# A minibinder against an Elizabethkingia phage tail domain

The target is a phage tail domain-containing protein from Elizabethkingia, possibly just one domain of it.

Target sequence: MGKINWTINGKNFDSFGIGVSASRGFGDLLKQKDRPSYNWPGHNGKQYNLDIKPKYEERTIELDCFVIGNDWNMMEDQFRSFSSEFDKKGTQRLIVEIFSYKPRVYDVILSDKIMLNEVKKEGKSAGTFTLKLVEPSPVKRILYTESTTLQLSFNTPSSVIINIDGIAQQAKGDVSINRTLSAGKHYISIAGNIDEITNLNTNAQILWEKL

The site consists mostly of strands, flanked by loops and a piece of helix. A 75-residue minibinder meets it chiefly through two helices, the first and the third.

Starting binder: SSQEDNVIRLVDFFFSPEEAKKVEKEVRKVFKKLTSEEDKEKLSHIFINFIFLGVKSNDKNLPDNLMKLLEKYAQ

Modelled complex:
Amino acid sequence: MGKINWTINGKNFDSFGIGVSASRGFGDLLKQKDRPSYNWPGHNGKQYNLDIKPKYEERTIELDCFVIGNDWNMMEDQFRSFSSEFDKKGTQRLIVEIFSYKPRVYDVILSDKIMLNEVKKEGKSAGTFTLKLVEPSPVKRILYTESTTLQLSFNTPSSVIINIDGIAQQAKGDVSINRTLSAGKHYISIAGNIDEITNLNTNAQILWEKL
Amino acid sequence: SSQEDNVIRLVDFFFSPEEAKKVEKEVRKVFKKLTSEEDKEKLSHIFINFIFLGVKSNDKNLPDNLMKLLEKYAQ
């Protein structure tokens, strides 16, 4: 039967003794930002600027998690190691893979503190917590490769964020990236006004045209 | 981890080997009936929350109470 795998910064939640019991938000459609309008007293209705495409609010993701370990010290060390991933600069890379379907890739930050609700029974320690996350740049294209090289070029009139395996850089104009990659799976996100990207040339597979 | 595996991990972690063996058999029976992964997540969440609430409240009858819940969903 199928498995659901969660990773943070390439590390499986299971390696921290953490399981996800429920998830919310990663699959939802994005909320459109409010549009400015004018309510002119002498006109029927309101005037909106309809010449620009809608823009979207950040994505909210919540995961209900549990943590277990062989003893209290191990459980606490695993939990602290997990939460320290979110102490790093920038966004942290969250990936969910459902039944070997194409993985969903999110670059997230904490939106609230992580509160561990500990329980103890007969010398054993476990806990639960809700991981509350936001994806600040939610409109993105996802590329995938298992090659040890990345070739990626395109033009973008607006600035985008390119995130290769959790390492982000901004880019604008004519973009050319040639990079050596380690063995294994690699996910690249290009986030921003991605409809404006032209001349995309890459040795990576387009996994998600828009996620 | 599958949704069934998450429930079994907690049963093995919190219950005695004797209790866990009985409960795991019924867990597998419930999850074998499910065809939708959405349904598997919903039931997994219910059972995991039930286990943690029982442990937190020091319910000495938790294995029996979980068995009653599992039997209801196994029908």
């Amino acid at each position: 039967m199928g498995k659901i795998n969660w990773t943070i910064n390439g590390k499986n939640f299971d390696s921290f003794g953490i399981g996800v019991s429920a998830s919310r938000g990663f699959g939802d459609l994005l909320k459109q930002k409010d549009r400015p309008s004018y309510n002119w007293p002498g006109h029927n209705g309101k005037q909106y600027n309809l010449d620009i495409k809608p823009k979207y609010e950040e994505r909210t993701i919540e995961l209900d998690c549990f943590v277990i370990g062989n003893d209290w010290n191990m459980m606490e060390d695993q939990f602290r190691s997990f939460s320290s991933e979110f102490d790093k600069k920038g966004t942290q890379r969250l990936i969910v893979e459902i039944f070997s379907y194409k993985p969903r890739v999110y670059d997230v930050i904490l939106s609230d503190k992580i509160m561990l609700n500990e329980v103890k029974k007969e010398g054993k320690s476990a806990g639960t917590f809700t991981l509350k996350l936001v994806e600040p740049s939610p409109v993105k294209r996802i590329l995938y490769t298992e090659s040890t090289t990345l070739q990626l070029s395109f033009n973008t009139p607006s600035s985008v964020i390119i995130n290769i395996d959790g390492i982000a850089q901004q880019a604008k104009g004519d973009v050319s990236i040639n990079r050596t990659l380690s063995a294994g799976k690699h996910y690249i996100s290009i986030a921003g006004n991605i409809d404006e990207i032209t001349n995309l040339n890459t040795n990576a597979q387009i996994l998600w045209e828009k996620l | 981890s599958s949704q069934e595996d998450n429930v079994i991990r907690l049963v093995d972690f919190f219950f005695s080997p004797e209790e866990a063996k009985k409960v795991e058999k019924e867990v597998r029976k419930v999850f074998k009936k499910l065809t939708s992964e959405e349904d598997k997540e919903k039931l997994s969440h219910i059972f995991i929350n039930f286990i943690f609430l029982g442990v937190k409240s020091n319910d000495k009858n938790l294995p029996d109470n979980l068995m009653k819940l599992l039997e209801k969903y196994a029908q």

All structures and effects here are computed, by comparing predicted interfaces, and none is measured. Each candidate carries substitutions in the binder and is judged against the reference, the best design so far.

## Contacts near target Phe99 and Ile68

Problem: Binder Glu37, in helix 3, rests against target Phe99. What does p.Glu37Lys do?

Solution: Predicted affinity falls, and the reference stays. Lys37 finds no steady partner. Binder Ser1 also loses its hydrogen bonds to target Ile4 and Asp14, while binder Ser2 settles against target Lys3 and Ile4. Losing the Phe99 contact may contribute.

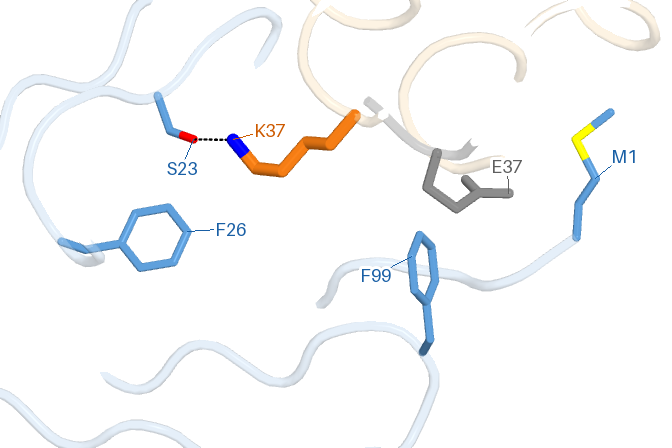
Close-up of p.Glu37Lys with target Ser23, Phe26 and Phe99, showing the old side chain in gray, the new in orange and target residues in blue. Dashes in these pictures mark polar contacts in a single prediction; some don't hold up in repeat predictions, and the text doesn't count them.

Problem: Binder Asp5 has no steady contact. Binder Phe13, in helix 1, lies against target Ile68, Gly69, Lys124 and Ser125, its backbone hydrogen-bonding to Lys124. Binder Glu41, in helix 3, touches target Ala22 and hydrogen-bonds to target Ser23. How does p.Asp5Lys/p.Phe13Val/p.Glu41Asp fare?

Solution: Predicted affinity falls sharply, and no reliable complex emerges. This candidate alone cannot separate the three effects.

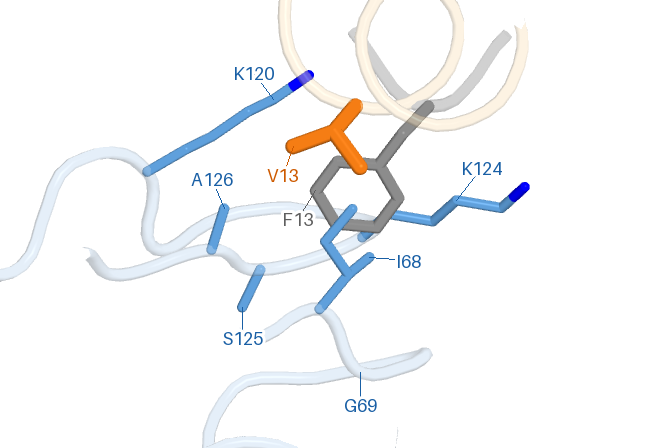
The p.Phe13Val substitution near target Ile68, Gly69, Lys124 and Ser125.

Problem: What if p.Phe13Val is made alone, at that same patch?

Solution: Again there is a steep fall in predicted affinity, with no trustworthy placement. This substitution suffices, probably because valine is too short to cover the surface that the ring spans.

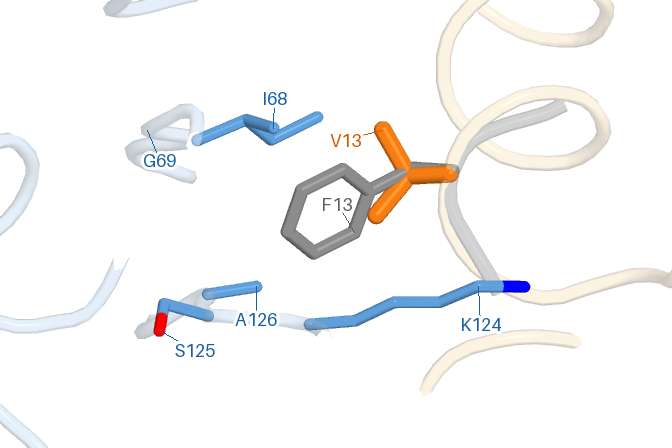
Close-up of p.Phe13Val with target Ile68, Lys124 and Ala126.

## Target Phe66 and its surroundings

Problem: Binder Leu10, in helix 1, leans on target Phe66. What follows from p.Leu10Val?

Solution: Predicted affinity rises, making this the new reference. Val10 still touches Phe66, although binder Ser1 loses its bond to target Asp14 and binder Ile48 leaves target Ser21. A smaller hydrophobic group may fit more comfortably, but the contacts do not explain the gain.

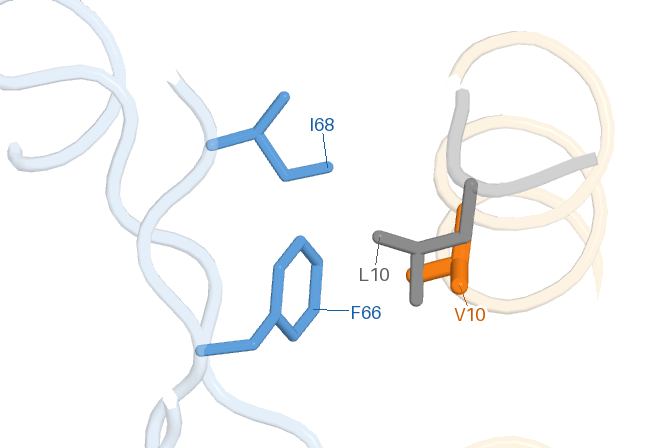
The p.Leu10Val substitution beside target Phe66 and Ile68.

Problem: Binder Lys32, in helix 2, has no steady target partner. Does p.Lys32Arg matter?

Solution: Predicted affinity is essentially unchanged, so the reference stands. Arg32 keeps the positive charge and likewise makes no lasting contact.

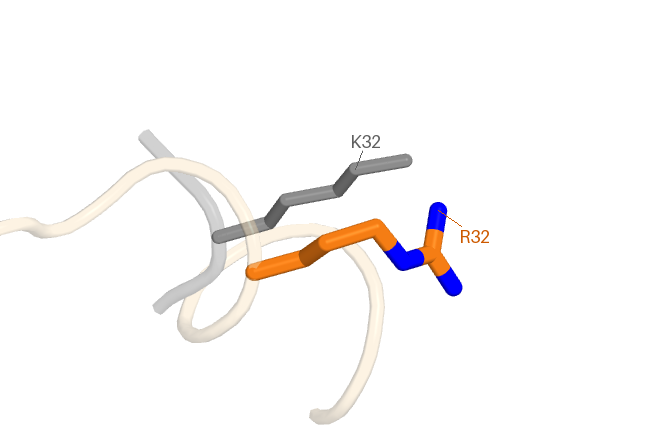
Close-up of p.Lys32Arg, with no target residue near enough to draw.

Problem: Binder Gln3, in helix 1, touches target Ser21. Binder Glu41 meets target Ala22 and hydrogen-bonds to both the backbone and side chain of target Ser23. What about p.Gln3Glu/p.Glu41Ile?

Solution: A large fall in predicted affinity results. Glu3 now touches target Ile4, and Ile41 lies against target Ile4 and Phe99. Other contacts rearrange: binder His45 leaves target Asp64, and binder Phe52 leaves target Gly127. Isoleucine's side chain cannot hydrogen-bond to Ser23, a plausible cost, though the new charge at position 3 may also count.

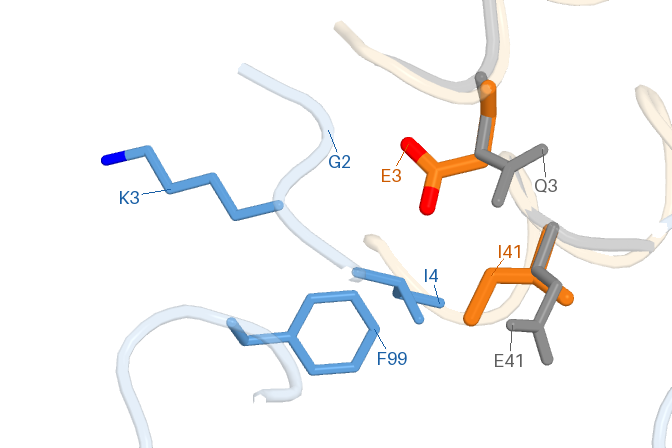
The p.Gln3Glu/p.Glu41Ile pair near target Ile4 and Phe99, with the old binder laid onto the new pose.

Problem: Binder Arg9, in helix 1, forms a salt bridge with target Asp14 and lies along target Phe66. What is the effect of p.Arg9Met?

Solution: Predicted affinity falls. Met9 keeps Phe66 and reaches target Ile68, but has no charge to pair with Asp14. The extra hydrophobic contact apparently cannot replace the salt bridge.

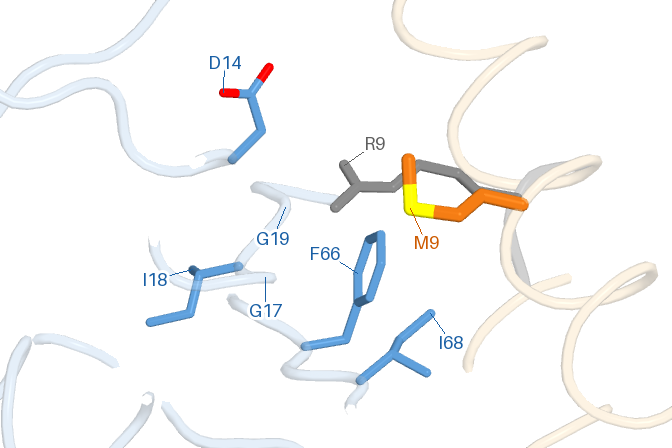
Close-up of p.Arg9Met with target Asp14, Phe66 and Ile68.

Problem: Binder Ser2 touches target Lys3 and Ile4 and hydrogen-bonds to the backbones of target Gly2 and Ile4. In helix 3, binder Ile48 contacts target Phe66, and binder Val55 contacts target Val119 and Lys121. How does p.Ser2Gln/p.Ile48Ala/p.Val55Glu compare?

Solution: The fall in predicted affinity is severe, and the binder has no dependable position. Shrinking one hydrophobic contact and charging another could both hurt, but no substitution is isolated.

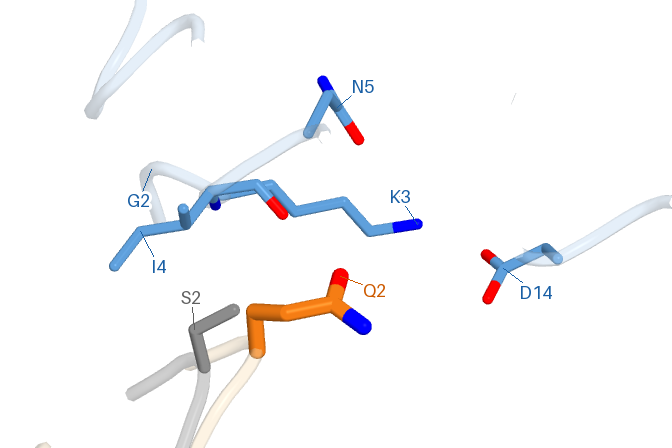
The p.Ser2Gln substitution beside target Gly2, Lys3 and Ile4.

## The end of helix 1 and outlying positions

Problem: Binder Phe15, in the loop after helix 1, makes no steady target contact. What happens with p.Phe15Tyr?

Solution: Predicted affinity falls. Tyr15 has no lasting partner either, so the contacts leave this unexplained. The added hydroxyl might disturb the binder's own packing.

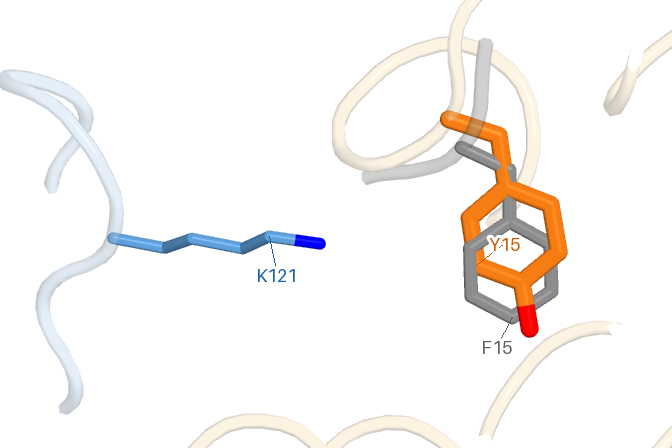
Close-up of p.Phe15Tyr with target Lys121.

Problem: Binder Gln3 touches target Ser21, and binder Phe13 covers the patch around target Ile68 and Lys124. What does p.Gln3Asn/p.Phe13Asp give?

Solution: Predicted affinity falls steeply, leaving no credible complex. Asn3 is untested alone, but the result fits the valine case: position 13 seems to need a large hydrophobic side chain.

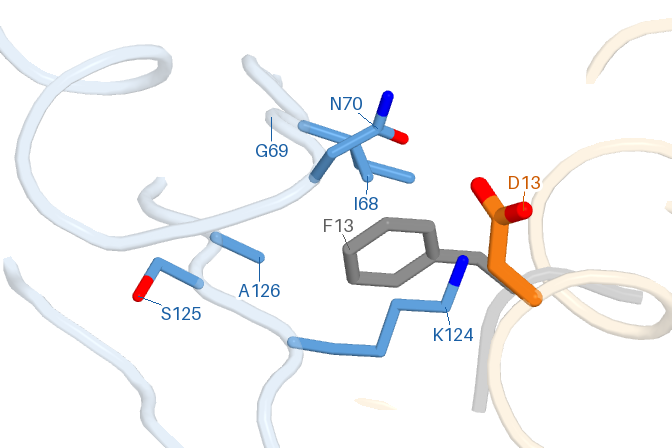
The p.Phe13Asp substitution among target Ile68, Gly69, Lys124 and Ser125.

Problem: Neither binder Asn49, in helix 3, nor binder Ala74, in helix 4, steadily touches the target. What comes of p.Asn49Met/p.Ala74Leu?

Solution: Predicted affinity rises, and this candidate becomes the reference. Met49 grazes target Thr128, Leu74 makes no steady contact, and binder His45 gains packing against target Ser21. These modest changes hardly explain the rise, and neither substitution can be credited alone.

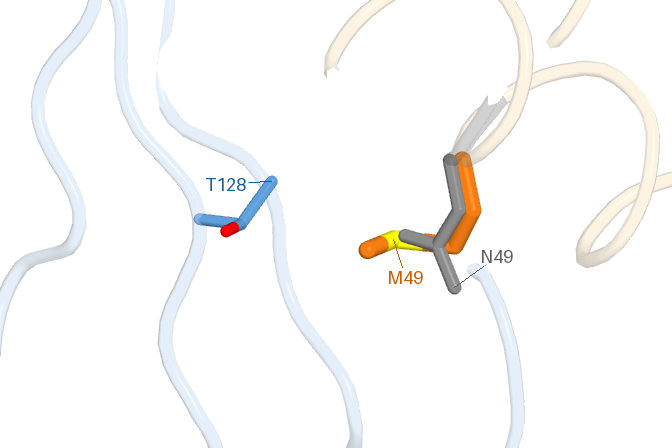
Close-up of p.Asn49Met with target Thr128.

## Around target Ile4, Phe99 and Val119

Problem: Binder Gln3 now only brushes target Ile4, Val20 and Ser21. Binder Ser36, in a loop, has no steady partner, and binder Glu37 touches target Phe99. How does p.Gln3Tyr/p.Ser36Thr/p.Glu37Leu perform?

Solution: A large rise in predicted affinity makes this the reference. Tyr3 sits against Ile4, Leu37 sits against Phe99, and Thr36 has no steady contact. Two nonpolar target residues now face more hydrophobic partners, a likely benefit, though each substitution's share is unknown.

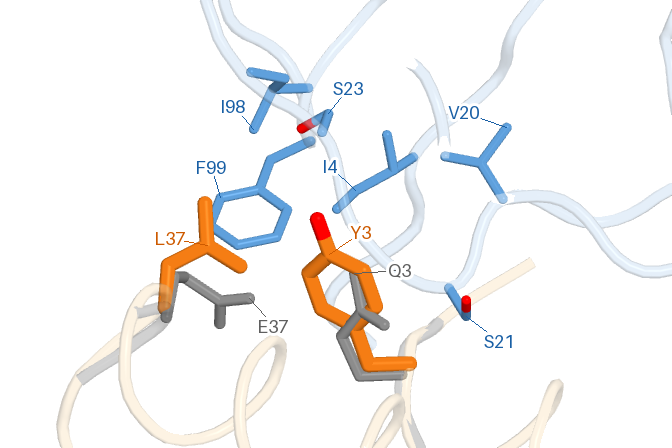
The p.Gln3Tyr/p.Glu37Leu substitutions with target Ile4, Ser21, Ile98 and Phe99.

Problem: Binder Phe14, in helix 1, contacts target Val119 and Ala126, and its backbone hydrogen-bonds to target Lys121. What does p.Phe14Asp do?

Solution: Predicted affinity falls sharply. Asp14 on the binder forms a salt bridge with target Lys120, but the ring's contacts vanish and binder Phe52 leaves target Gly127. An ion pair seems poor compensation for uncovering this hydrophobic patch.

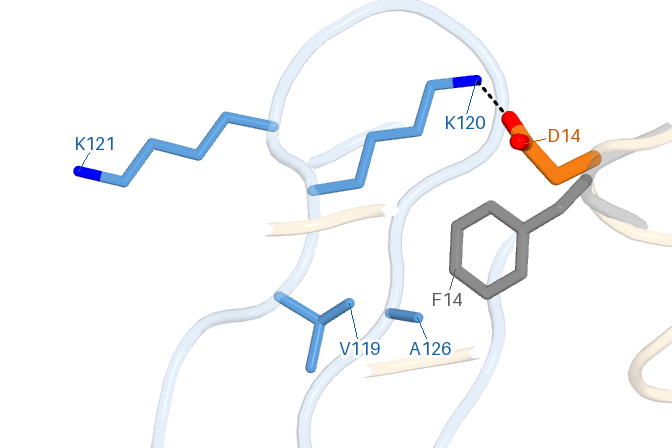
Close-up of p.Phe14Asp with target Val119, Lys120, Lys121 and Ala126.

Problem: Binder Tyr3 lies against target Ile4. What changes with p.Tyr3Phe?

Solution: Predicted affinity holds about level, and the reference keeps Tyr3. Phe3 makes the same contact, suggesting that the hydroxyl adds little.

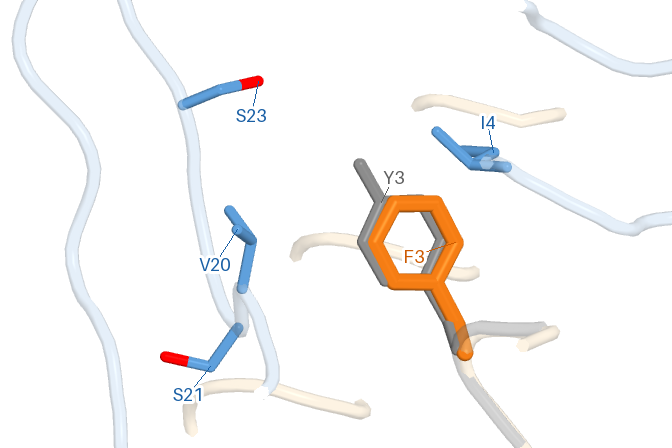
The p.Tyr3Phe substitution near target Ile4, Val20 and Ser21.

Problem: Binder Tyr3 contacts target Ile4, while binder Asn58, in a loop, has no steady partner. What about p.Tyr3Pro/p.Asn58Gly?

Solution: Here predicted affinity falls a long way. Pro3 still touches Ile4, and Gly58 has no lasting contact. Binder Leu37 gains target Ile98, but binder Glu41 loses its bond to the target Ser23 backbone. Losing the aromatic ring or loosening the loop could be responsible.

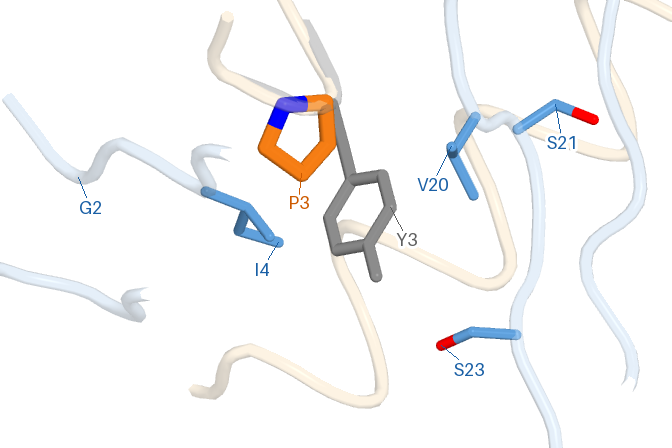
Close-up of p.Tyr3Pro with target Gly2, Ile4 and Ser23.

Problem: In helix 3, binder Leu37 touches target Phe99; binder Phe52 spans target Phe66, Val119, Ala126, Gly127 and Thr128; and binder Val55 meets target Val119 and Lys121. How does p.Leu37Lys/p.Phe52Arg/p.Val55Phe fare?

Solution: Predicted affinity falls heavily, and no reliable arrangement is found. Placing arginine on a largely nonpolar surface is a likely cause, but lysine at 37 was unfavorable earlier and Phe55 may crowd its neighbors.

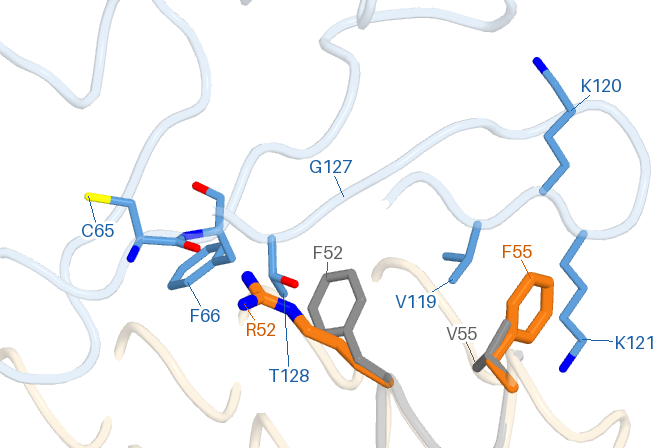
The p.Phe52Arg/p.Val55Phe substitutions near target Phe66, Val119 and Lys121, with the candidate laid onto the earlier design's pose.

## The whole interface

The best design carries p.Gln3Tyr/p.Leu10Val/p.Ser36Thr/p.Glu37Leu/p.Asn49Met/p.Ala74Leu. Its predicted affinity is far above the starting binder's, and its interface is modelled with confidence.

Final binder: SSYEDNVIRVVDFFFSPEEAKKVEKEVRKVFKKLTTLEDKEKLSHIFIMFIFLGVKSNDKNLPDNLMKLLEKYLQ

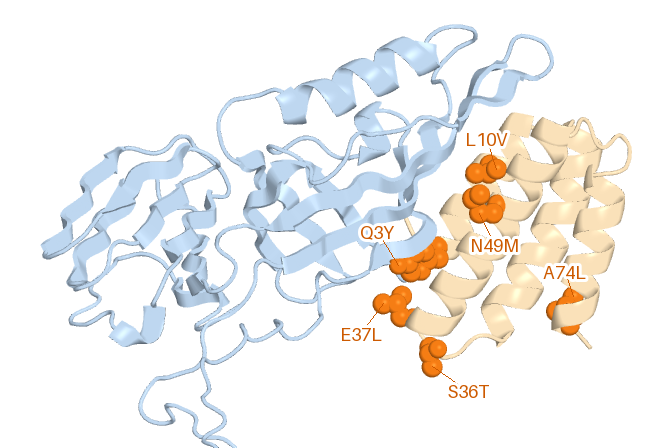
The final complex, with the target pale blue, the binder pale orange and side chains that differ from the start as orange spheres.

The predictions favor a hydrophobic center on target Phe66, Ile68, Val119 and Ala126. Binder Phe13 and Phe14 have the clearest support, since replacing either alone is very costly. At binder position 10, valine is preferred to leucine. Binder Ile48, Phe52 and Val55 complete this surface, though they were changed only in combinations.

Around that center, the predictions favor binder Arg9 paired with target Asp14, and probably binder Glu41 hydrogen-bonded to target Ser23. An aromatic ring at binder position 3 for target Ile4 and leucine at 37 for target Phe99 are favored as part of a group. They argue against small or acidic residues at binder positions 13 and 14, lysine at 37, tyrosine at 15, and trading the Arg9 salt bridge for extra hydrophobic contact.